# Reading a minibinder's interface with a FeoA-like protein

The surface this binder covers is an exposed strand, its neighbouring loops and part of a nearby helix. It belongs to the ferrous iron transporter FeoA-like domain-containing protein from a candidate division Zixibacteria bacterium.

Target sequence: MRKRSVQSTSGETTLSKAQPGITFEMIGLDGGERMSERISSMGLNNHARFQVIANSGHGPVGIRVGWTTLGIGRGMAAKIRVRKIEAD

Starting minibinder, 94 residues: SLEIREVGGTLKFNIDLPDYRVKIEISPPEDGEEDEEFSKEERKEILRLVEKIANAKSKRELGRALADLIKYLMEKNLPFKIKAKPKSAEEEEQ

Here is the predicted structure of the unmutated complex.
């Protein structure tokens, strides 16, 4: 059995490239204080865990956090650094 | 009940159902676009879909209405935040 080609040594990617059906952890973002406030108001912060539920490559990236579903625009998703959670 | 607000171009809906609290925030697209208001067609379709949520009579109907709204928003490339929390679960937030 051959696993999908994922950089297991780093595990870091951006939310805009995150694969659907996988649980990720937010580890940082590439933006200033304004961007950080916007992300936090949507319910995401460092160490937040979420499942990616849809990512077609165009349009918002759909994620689920608890009782909340978010559609995050691709520009913002490209600035959110995430890491795959392998223990799930 | 259904409460509707618009703040800075974002449409906000608060829906208080007997067994659920639903909060919906829908923003116009920001990427590669000027700050734009929703078109009249978008506003009407969003309202129609949100009213389906507000009129849901069961958990199953609520789930379908939420899915319909999410599908529309994804197809229209509109960022959103939708929280649908059972009122029984609010005890755990204390």
């Amino acid at each position: 059995m051959r696993k999908r080609s994922v950089q297991s040594t780093s595990g870091e990617t951006t939310l805009s490239k995150a694969q659907p059906g996988i649980t990720f952890e937010m580890i940082g973002l590439d933006g200033g204080e304004r961007m950080s406030e916007r992300i936090s108001s949507m319910g995401l912060n460092n160490h937040a865990r979420f499942q990616v539920i849809a990512n077609s490559g165009h349009g918002p990236v759909g994620i689920r956090v608890g009782w909340t579903t978010l559609g995050i625009g691709r520009g913002m998703a490209a600035k959110i650094r995430v890491r795959k959670i392998e223990a799930d | 009940s259904l409460e509707i607000r618009e703040v800075g171009g974002t449409l906000k809906f608060n829906i208080d159902l007997p067994d659920y609290r639903v909060k919906i925030e829908i923003s116009p697209p920001e990427d590669g676009e000027e700050d734009e208001e929703f078109s009249k067609e978008e506003r009407k379709e969003i309202l129609r879909l949100v009213e389906k949520i507000a009129n849901a009579k069961s958990k199953r109907e609520l789930g379908r209405a939420l899915a319909d709204l999410i599908k529309y928003l994804m197809e229209k490339n509109l960022p959103f935040k939708i929280k649908a929390k059972p009122k029984s679960a609010e005890e755990e937030e204390q």

The complexes are modelled, and every binding outcome is a prediction drawn from them rather than a measurement.

The binder's fourth strand pairs with the target backbone at Trp67, Thr69 and Gly71. Its second helix lies against target Pro60 and Thr69, and its Glu30 forms a salt bridge with target Arg38. All mutations are in the binder, and each mutant is built on the running best and compared with it.

## Met74Tyr and Phe80Trp

Problem: What do larger aromatics do, with Met74Tyr in the second helix and Phe80Trp in the fourth strand?

Solution: The modelled interaction gets much weaker, and the starting design stays. Tyr74 adds target Gly59 and a hydrogen bond to Ser56, while Trp80 trades target Thr69 for Pro60. Binder Ile70 also loses Thr69, suggesting that the added bulk disturbs the fit.

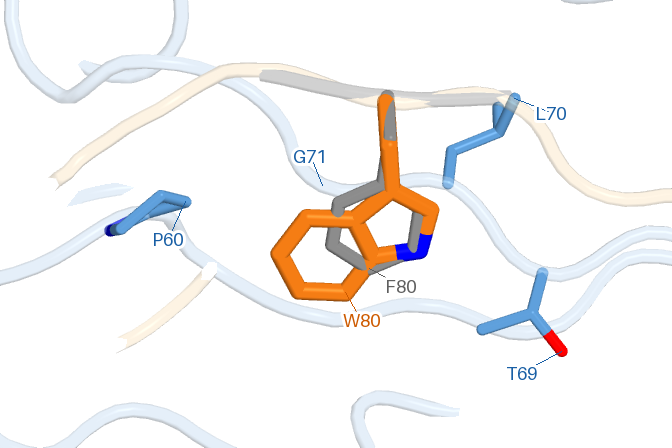
Phe80Trp beside target Pro60, Thr69, Leu70 and Gly71, with the old side chain gray, the new one orange and target residues blue. In every panel, a dashed line is a polar contact in that particular model; the text counts only contacts that most of the models share.

## Ile70Leu and Pro86Lys

Problem: What follows from Ile70Leu in the second helix and Pro86Lys in the fourth strand?

Solution: This mutant is expected to be a far weaker binder and is dropped. Ile70 and Pro86 originally meet target Thr69 and Trp67, respectively. The mutant cannot be placed reliably, so no new contacts are available to explain the loss.

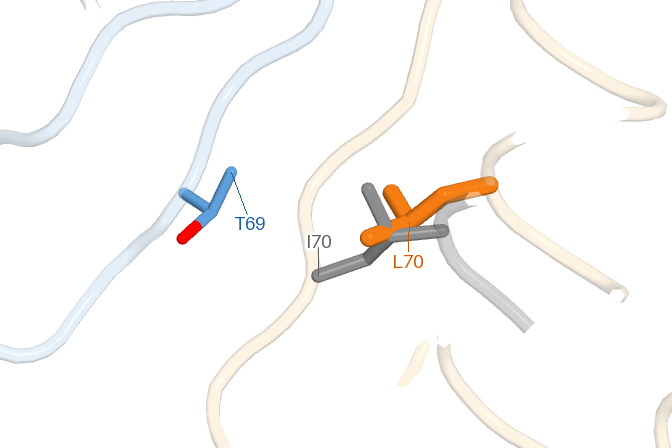
Ile70Leu with target Thr69.

## Glu37Arg and Lys81Ala

Problem: How does a loop charge reversal, Glu37Arg, combine with Lys81Ala in the fourth strand?

Solution: The pair is predicted to boost binding and becomes the running best. Lys81 contacts target Thr68 and Leu70 and hydrogen-bonds to the Ser41 backbone; Ala81 instead meets target Met42. A small nonpolar group may suit this spot. Position 37 has no lasting contact either way, but its charge could still contribute.

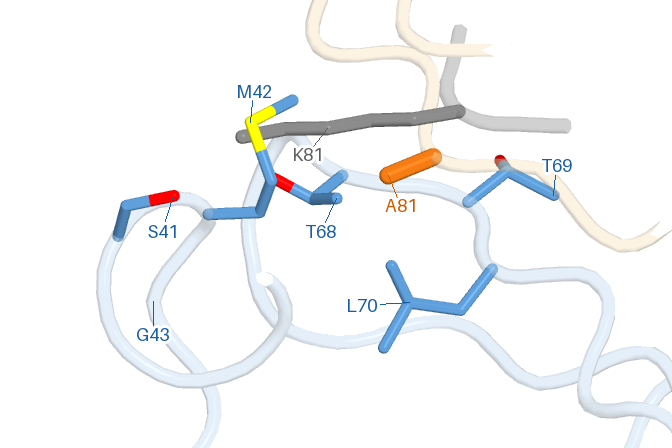
Lys81Ala among target Ser41, Met42, Thr68 and Leu70.

## Asn77Phe and Pro79Trp

Problem: How does the loop before the fourth strand respond to Asn77Phe and Pro79Trp?

Solution: A weaker binder is expected, so neither is kept. Phe77 extends the contact with target Gly59 to His58 and Pro60. Trp79 reaches target Arg38, whereas proline only grazes Gly71 and Gly73. The added contacts do not explain the loss; perhaps proline helps shape the loop.

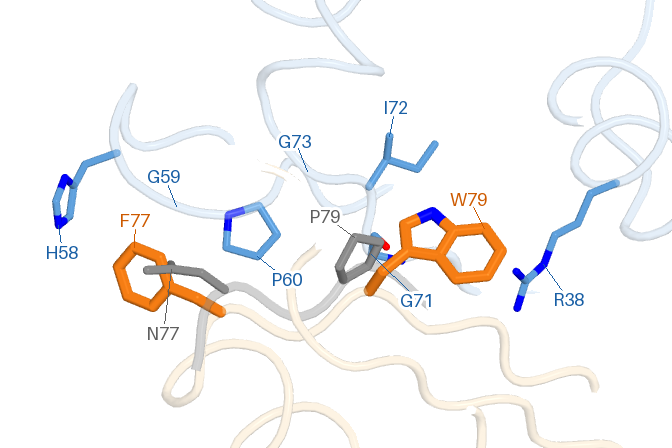
Asn77Phe and Pro79Trp with target Arg38, His58, Gly59 and Pro60.

## Ser27Asp and Asn77His

Problem: What happens with two polar loop mutations, Ser27Asp and Asn77His?

Solution: The modelled interaction gets stronger, and both join the running best. Asp27 turns a hydrogen bond with target Arg38 into a salt bridge. His77 spreads across target His58, Gly59 and Pro60, where asparagine meets only Gly59. Charge pairing, broader coverage or both may be responsible.

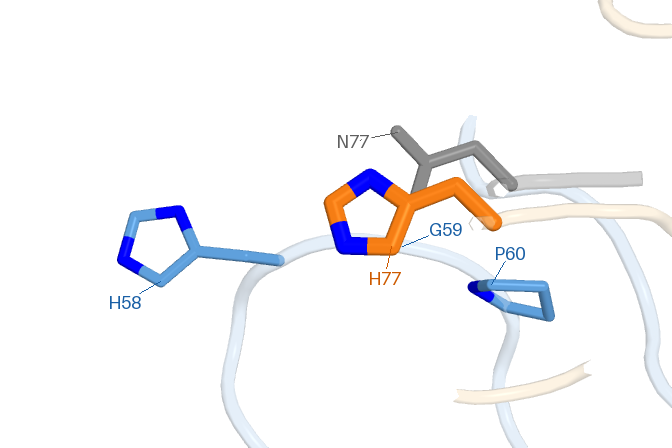
Asn77His beside target His58, Gly59 and Pro60.

## Lys23Arg and Ile70Thr

Problem: What comes of Lys23Arg in the third strand and Ile70Thr in the second helix?

Solution: Predicted binding is about the same, and the running best stands. Neither residue at 23 holds a target contact. The smaller Thr70 only brushes target Thr69, suggesting that isoleucine's closer fit is dispensable.

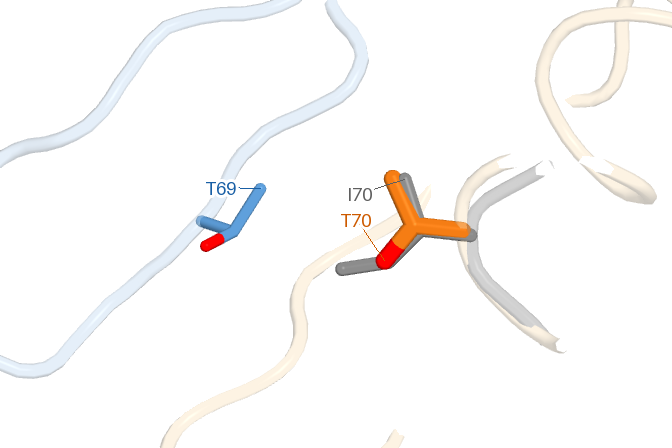
Ile70Thr with target Thr69.

## Glu34Pro and Glu36Ala

Problem: Does removing two loop charges through Glu34Pro and Glu36Ala matter?

Solution: The modelled interaction hardly changes, and neither is retained. These positions make no persistent contact with the target before or after, which fits the outcome.

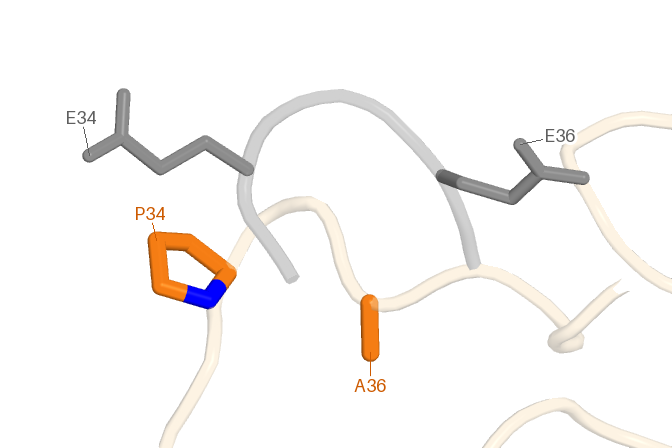
Glu34Pro and Glu36Ala, with the old binder overlaid on the new pose and no target residue close enough to draw.

## Asp27His and Ile82Asp

Problem: What if Asp27His removes a loop charge while Ile82Asp adds one to the fourth strand?

Solution: Together they are predicted to diminish binding and are discarded. His27 loses the salt bridge and scarcely reaches target Arg38, while Asp82 keeps the backbone hydrogen bond to target Thr69. The lost charge pair is a plausible cause, though aspartate is also a poor strand former.

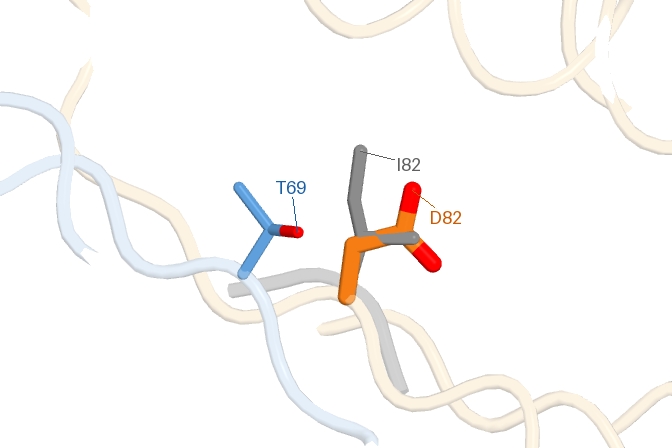
Ile82Asp with target Thr69.

## Met74Thr and Lys85Leu

Problem: How do Met74Thr in the second helix and Lys85Leu in the fourth strand fare?

Solution: The mutant is expected to be a much weaker binder and is set aside. Met74 rests against target Pro60 and Gly62, but Thr74 only skims Pro60, which binder His77 also loses. Position 85 still meets target Trp67, so the shortened side chain at 74 is the likelier cause.

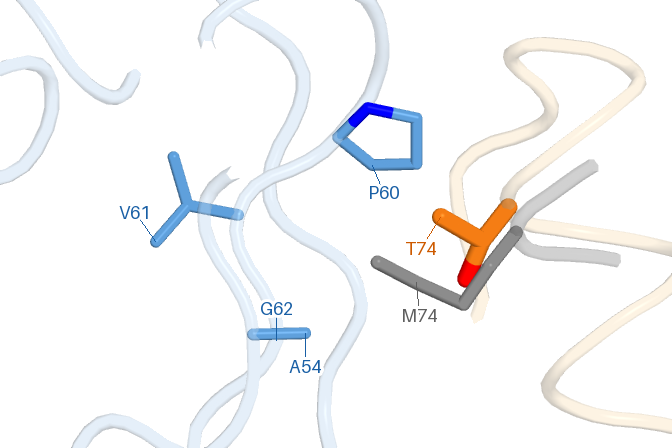
Met74Thr near target Ala54, Pro60, Val61 and Gly62.

## Phe80Leu and Ala89Leu

Problem: What is the effect of Phe80Leu in the fourth strand with Ala89Leu in the third helix?

Solution: The modelled interaction gets far weaker, so the running best holds. Leu80 retains target Thr69, Leu70 and Gly71, and Leu89 retains target Trp67. These unchanged partners leave the loss unexplained, although a flat ring may fit over glycine better, or Leu89 may be too bulky.

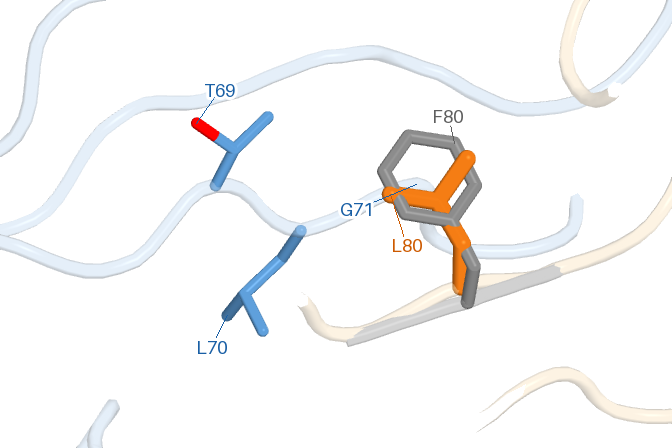
Phe80Leu against target Thr69, Leu70 and Gly71.

## Ile82Asn and Lys83Thr

Problem: How does the fourth strand take Ile82Asn and Lys83Thr?

Solution: Expected binding stays level, and the pair is not adopted. Asn82 preserves the backbone hydrogen bond to target Thr69, which needs no particular side chain. Thr83 keeps target Trp67 and adds a hydrogen bond to Thr68, without evident net benefit.

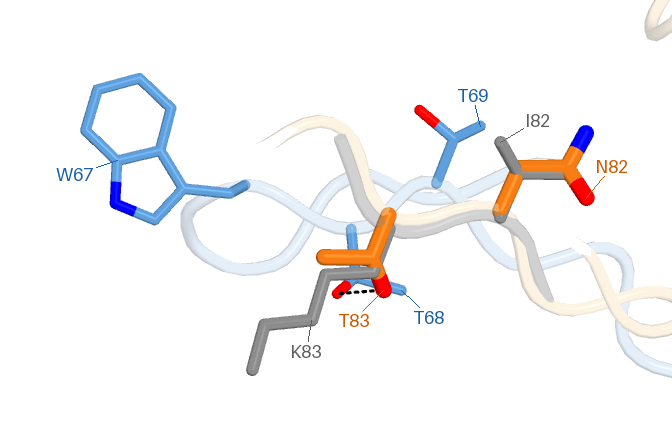
Ile82Asn and Lys83Thr alongside target Trp67, Thr68 and Thr69.

## Phe80Tyr and Ala84Glu

Problem: What about adding a hydroxyl and a charge to that strand, through Phe80Tyr and Ala84Glu?

Solution: This combination is predicted to diminish binding and is left behind. Tyr80 keeps phenylalanine's partners, and Glu84 keeps the backbone bond to target Trp67. Binder Ile70 loses target Thr69, possibly reflecting a shifted fit, but the contacts single out neither mutation.

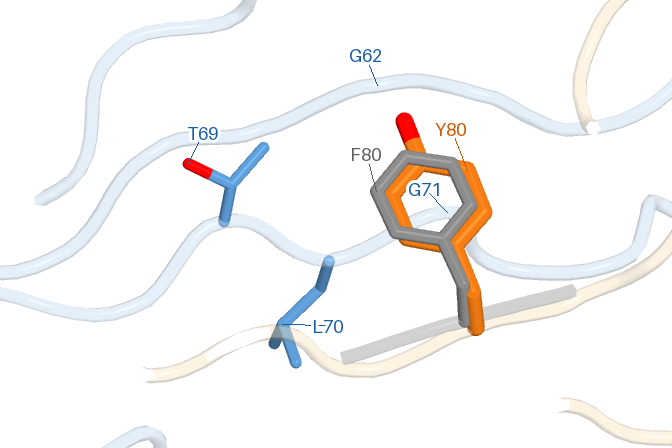
Phe80Tyr with target Gly62, Thr69, Leu70 and Gly71.

## Pro79Thr and Lys83Met

Problem: Where do Pro79Thr in the loop and Lys83Met in the fourth strand lead?

Solution: The modelled interaction is essentially unchanged, as is the running best. Thr79 replaces proline's glancing contacts with a hydrogen bond to the target Gly73 backbone, and Met83 still lies against target Trp67. Binder His77 loses target His58, perhaps offsetting the new bond.

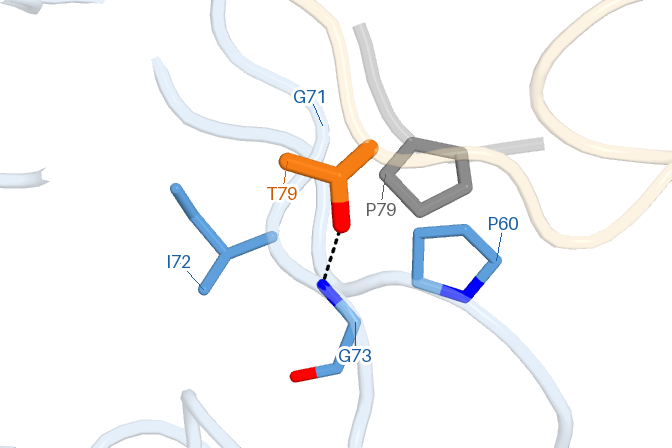
Pro79Thr near target Pro60, Gly71, Ile72 and Gly73.

## Phe80Gln and Ala81Ser

Problem: What if the fourth strand becomes more polar through Phe80Gln and Ala81Ser?

Solution: Binding is predicted to diminish sharply, and neither is carried forward. Gln80 keeps its contact and backbone bond with target Gly71 but loses Thr69 and Leu70. Ser81, like alanine in the running best, touches the target only lightly, which points toward the missing ring.

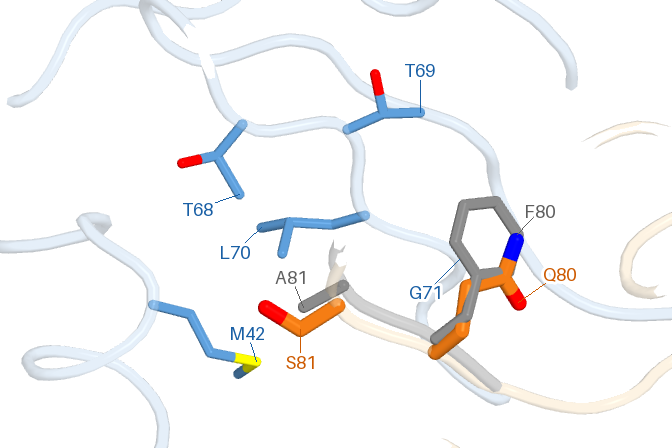
Phe80Gln and Ala81Ser with target Met42, Thr69, Leu70 and Gly71.

## Met74Gln and Ala89Ser

Problem: How do polar mutations in the helices, Met74Gln and Ala89Ser, compare?

Solution: The expected result is a weaker binder, which is not kept. Gln74 loosens methionine's contact with target Pro60 and Gly62 and just grazes Ala54, while Ser89 nearly loses target Trp67. Both sites may prefer nonpolar groups.

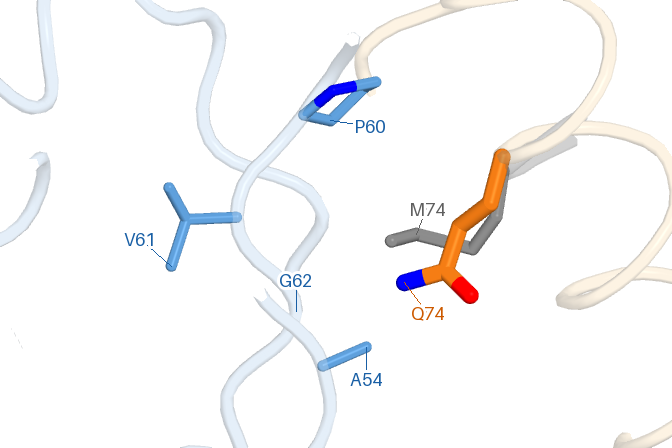
Met74Gln beside target Ala54, Pro60, Val61 and Gly62.

## Leu78Gly and Lys83Arg

Problem: What results from Leu78Gly in the loop and Lys83Arg in the fourth strand?

Solution: The modelled interaction gets weaker, and the running best remains. Position 78 only brushes target Pro60 either way, while Arg83 keeps target Trp67 and adds Thr68. The contacts offer no explanation, though glycine may make the loop too flexible.

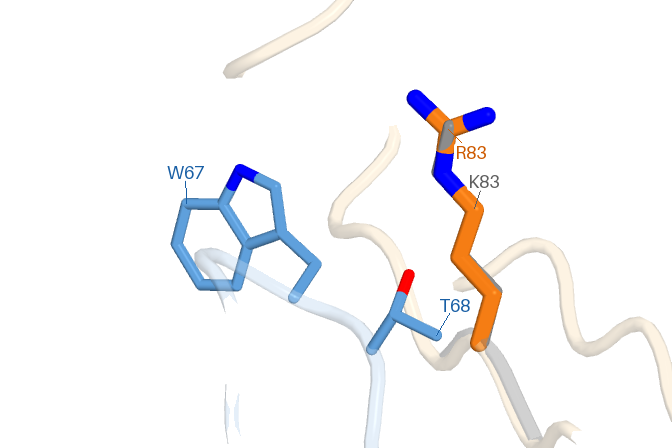
Lys83Arg with target Trp67 and Thr68.

## What this target wants

The overall best carries Ser27Asp, Glu37Arg, Asn77His and Lys81Ala. Its interface is modelled with confidence, and it is expected to be a stronger binder than the start.

Final sequence: SLEIREVGGTLKFNIDLPDYRVKIEIDPPEDGEEDERFSKEERKEILRLVEKIANAKSKRELGRALADLIKYLMEKHLPFAIKAKPKSAEEEEQ

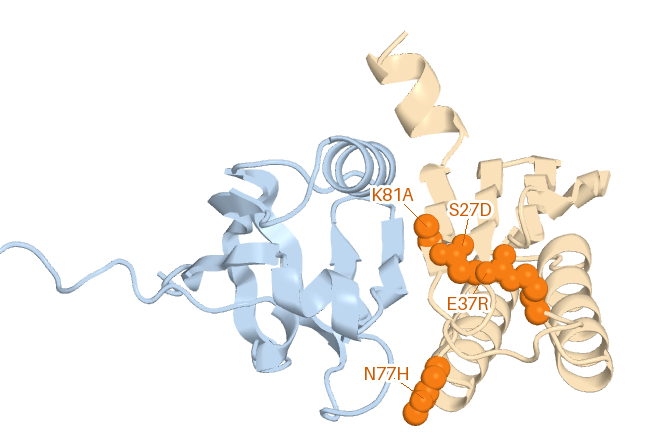
The final complex, with the target pale blue, the binder pale orange and side chains that differ from the start as orange spheres.

The predictions favor a binder strand whose positions 80, 82 and 84 pair with the backbone of target Gly71, Thr69 and Trp67. They favor phenylalanine at 80 and a long, nonpolar methionine at 74, over target Pro60 and Gly62. Binder Lys83, Lys85, Pro86 and a small Ala89 gather around target Trp67. At the edges, the preferred combination is an acid at 27 facing target Arg38, histidine at 77 against the target's His58 to Pro60 loop, and alanine at 81.

Because the mutations come in pairs, these individual preferences are inferences. Binder positions 82 and 83 appear to allow some variety, and extra contacts alone guarantee nothing. The predictions argue against replacing Phe80 or Met74, giving up the salt bridge at 27, or putting glycine at 78.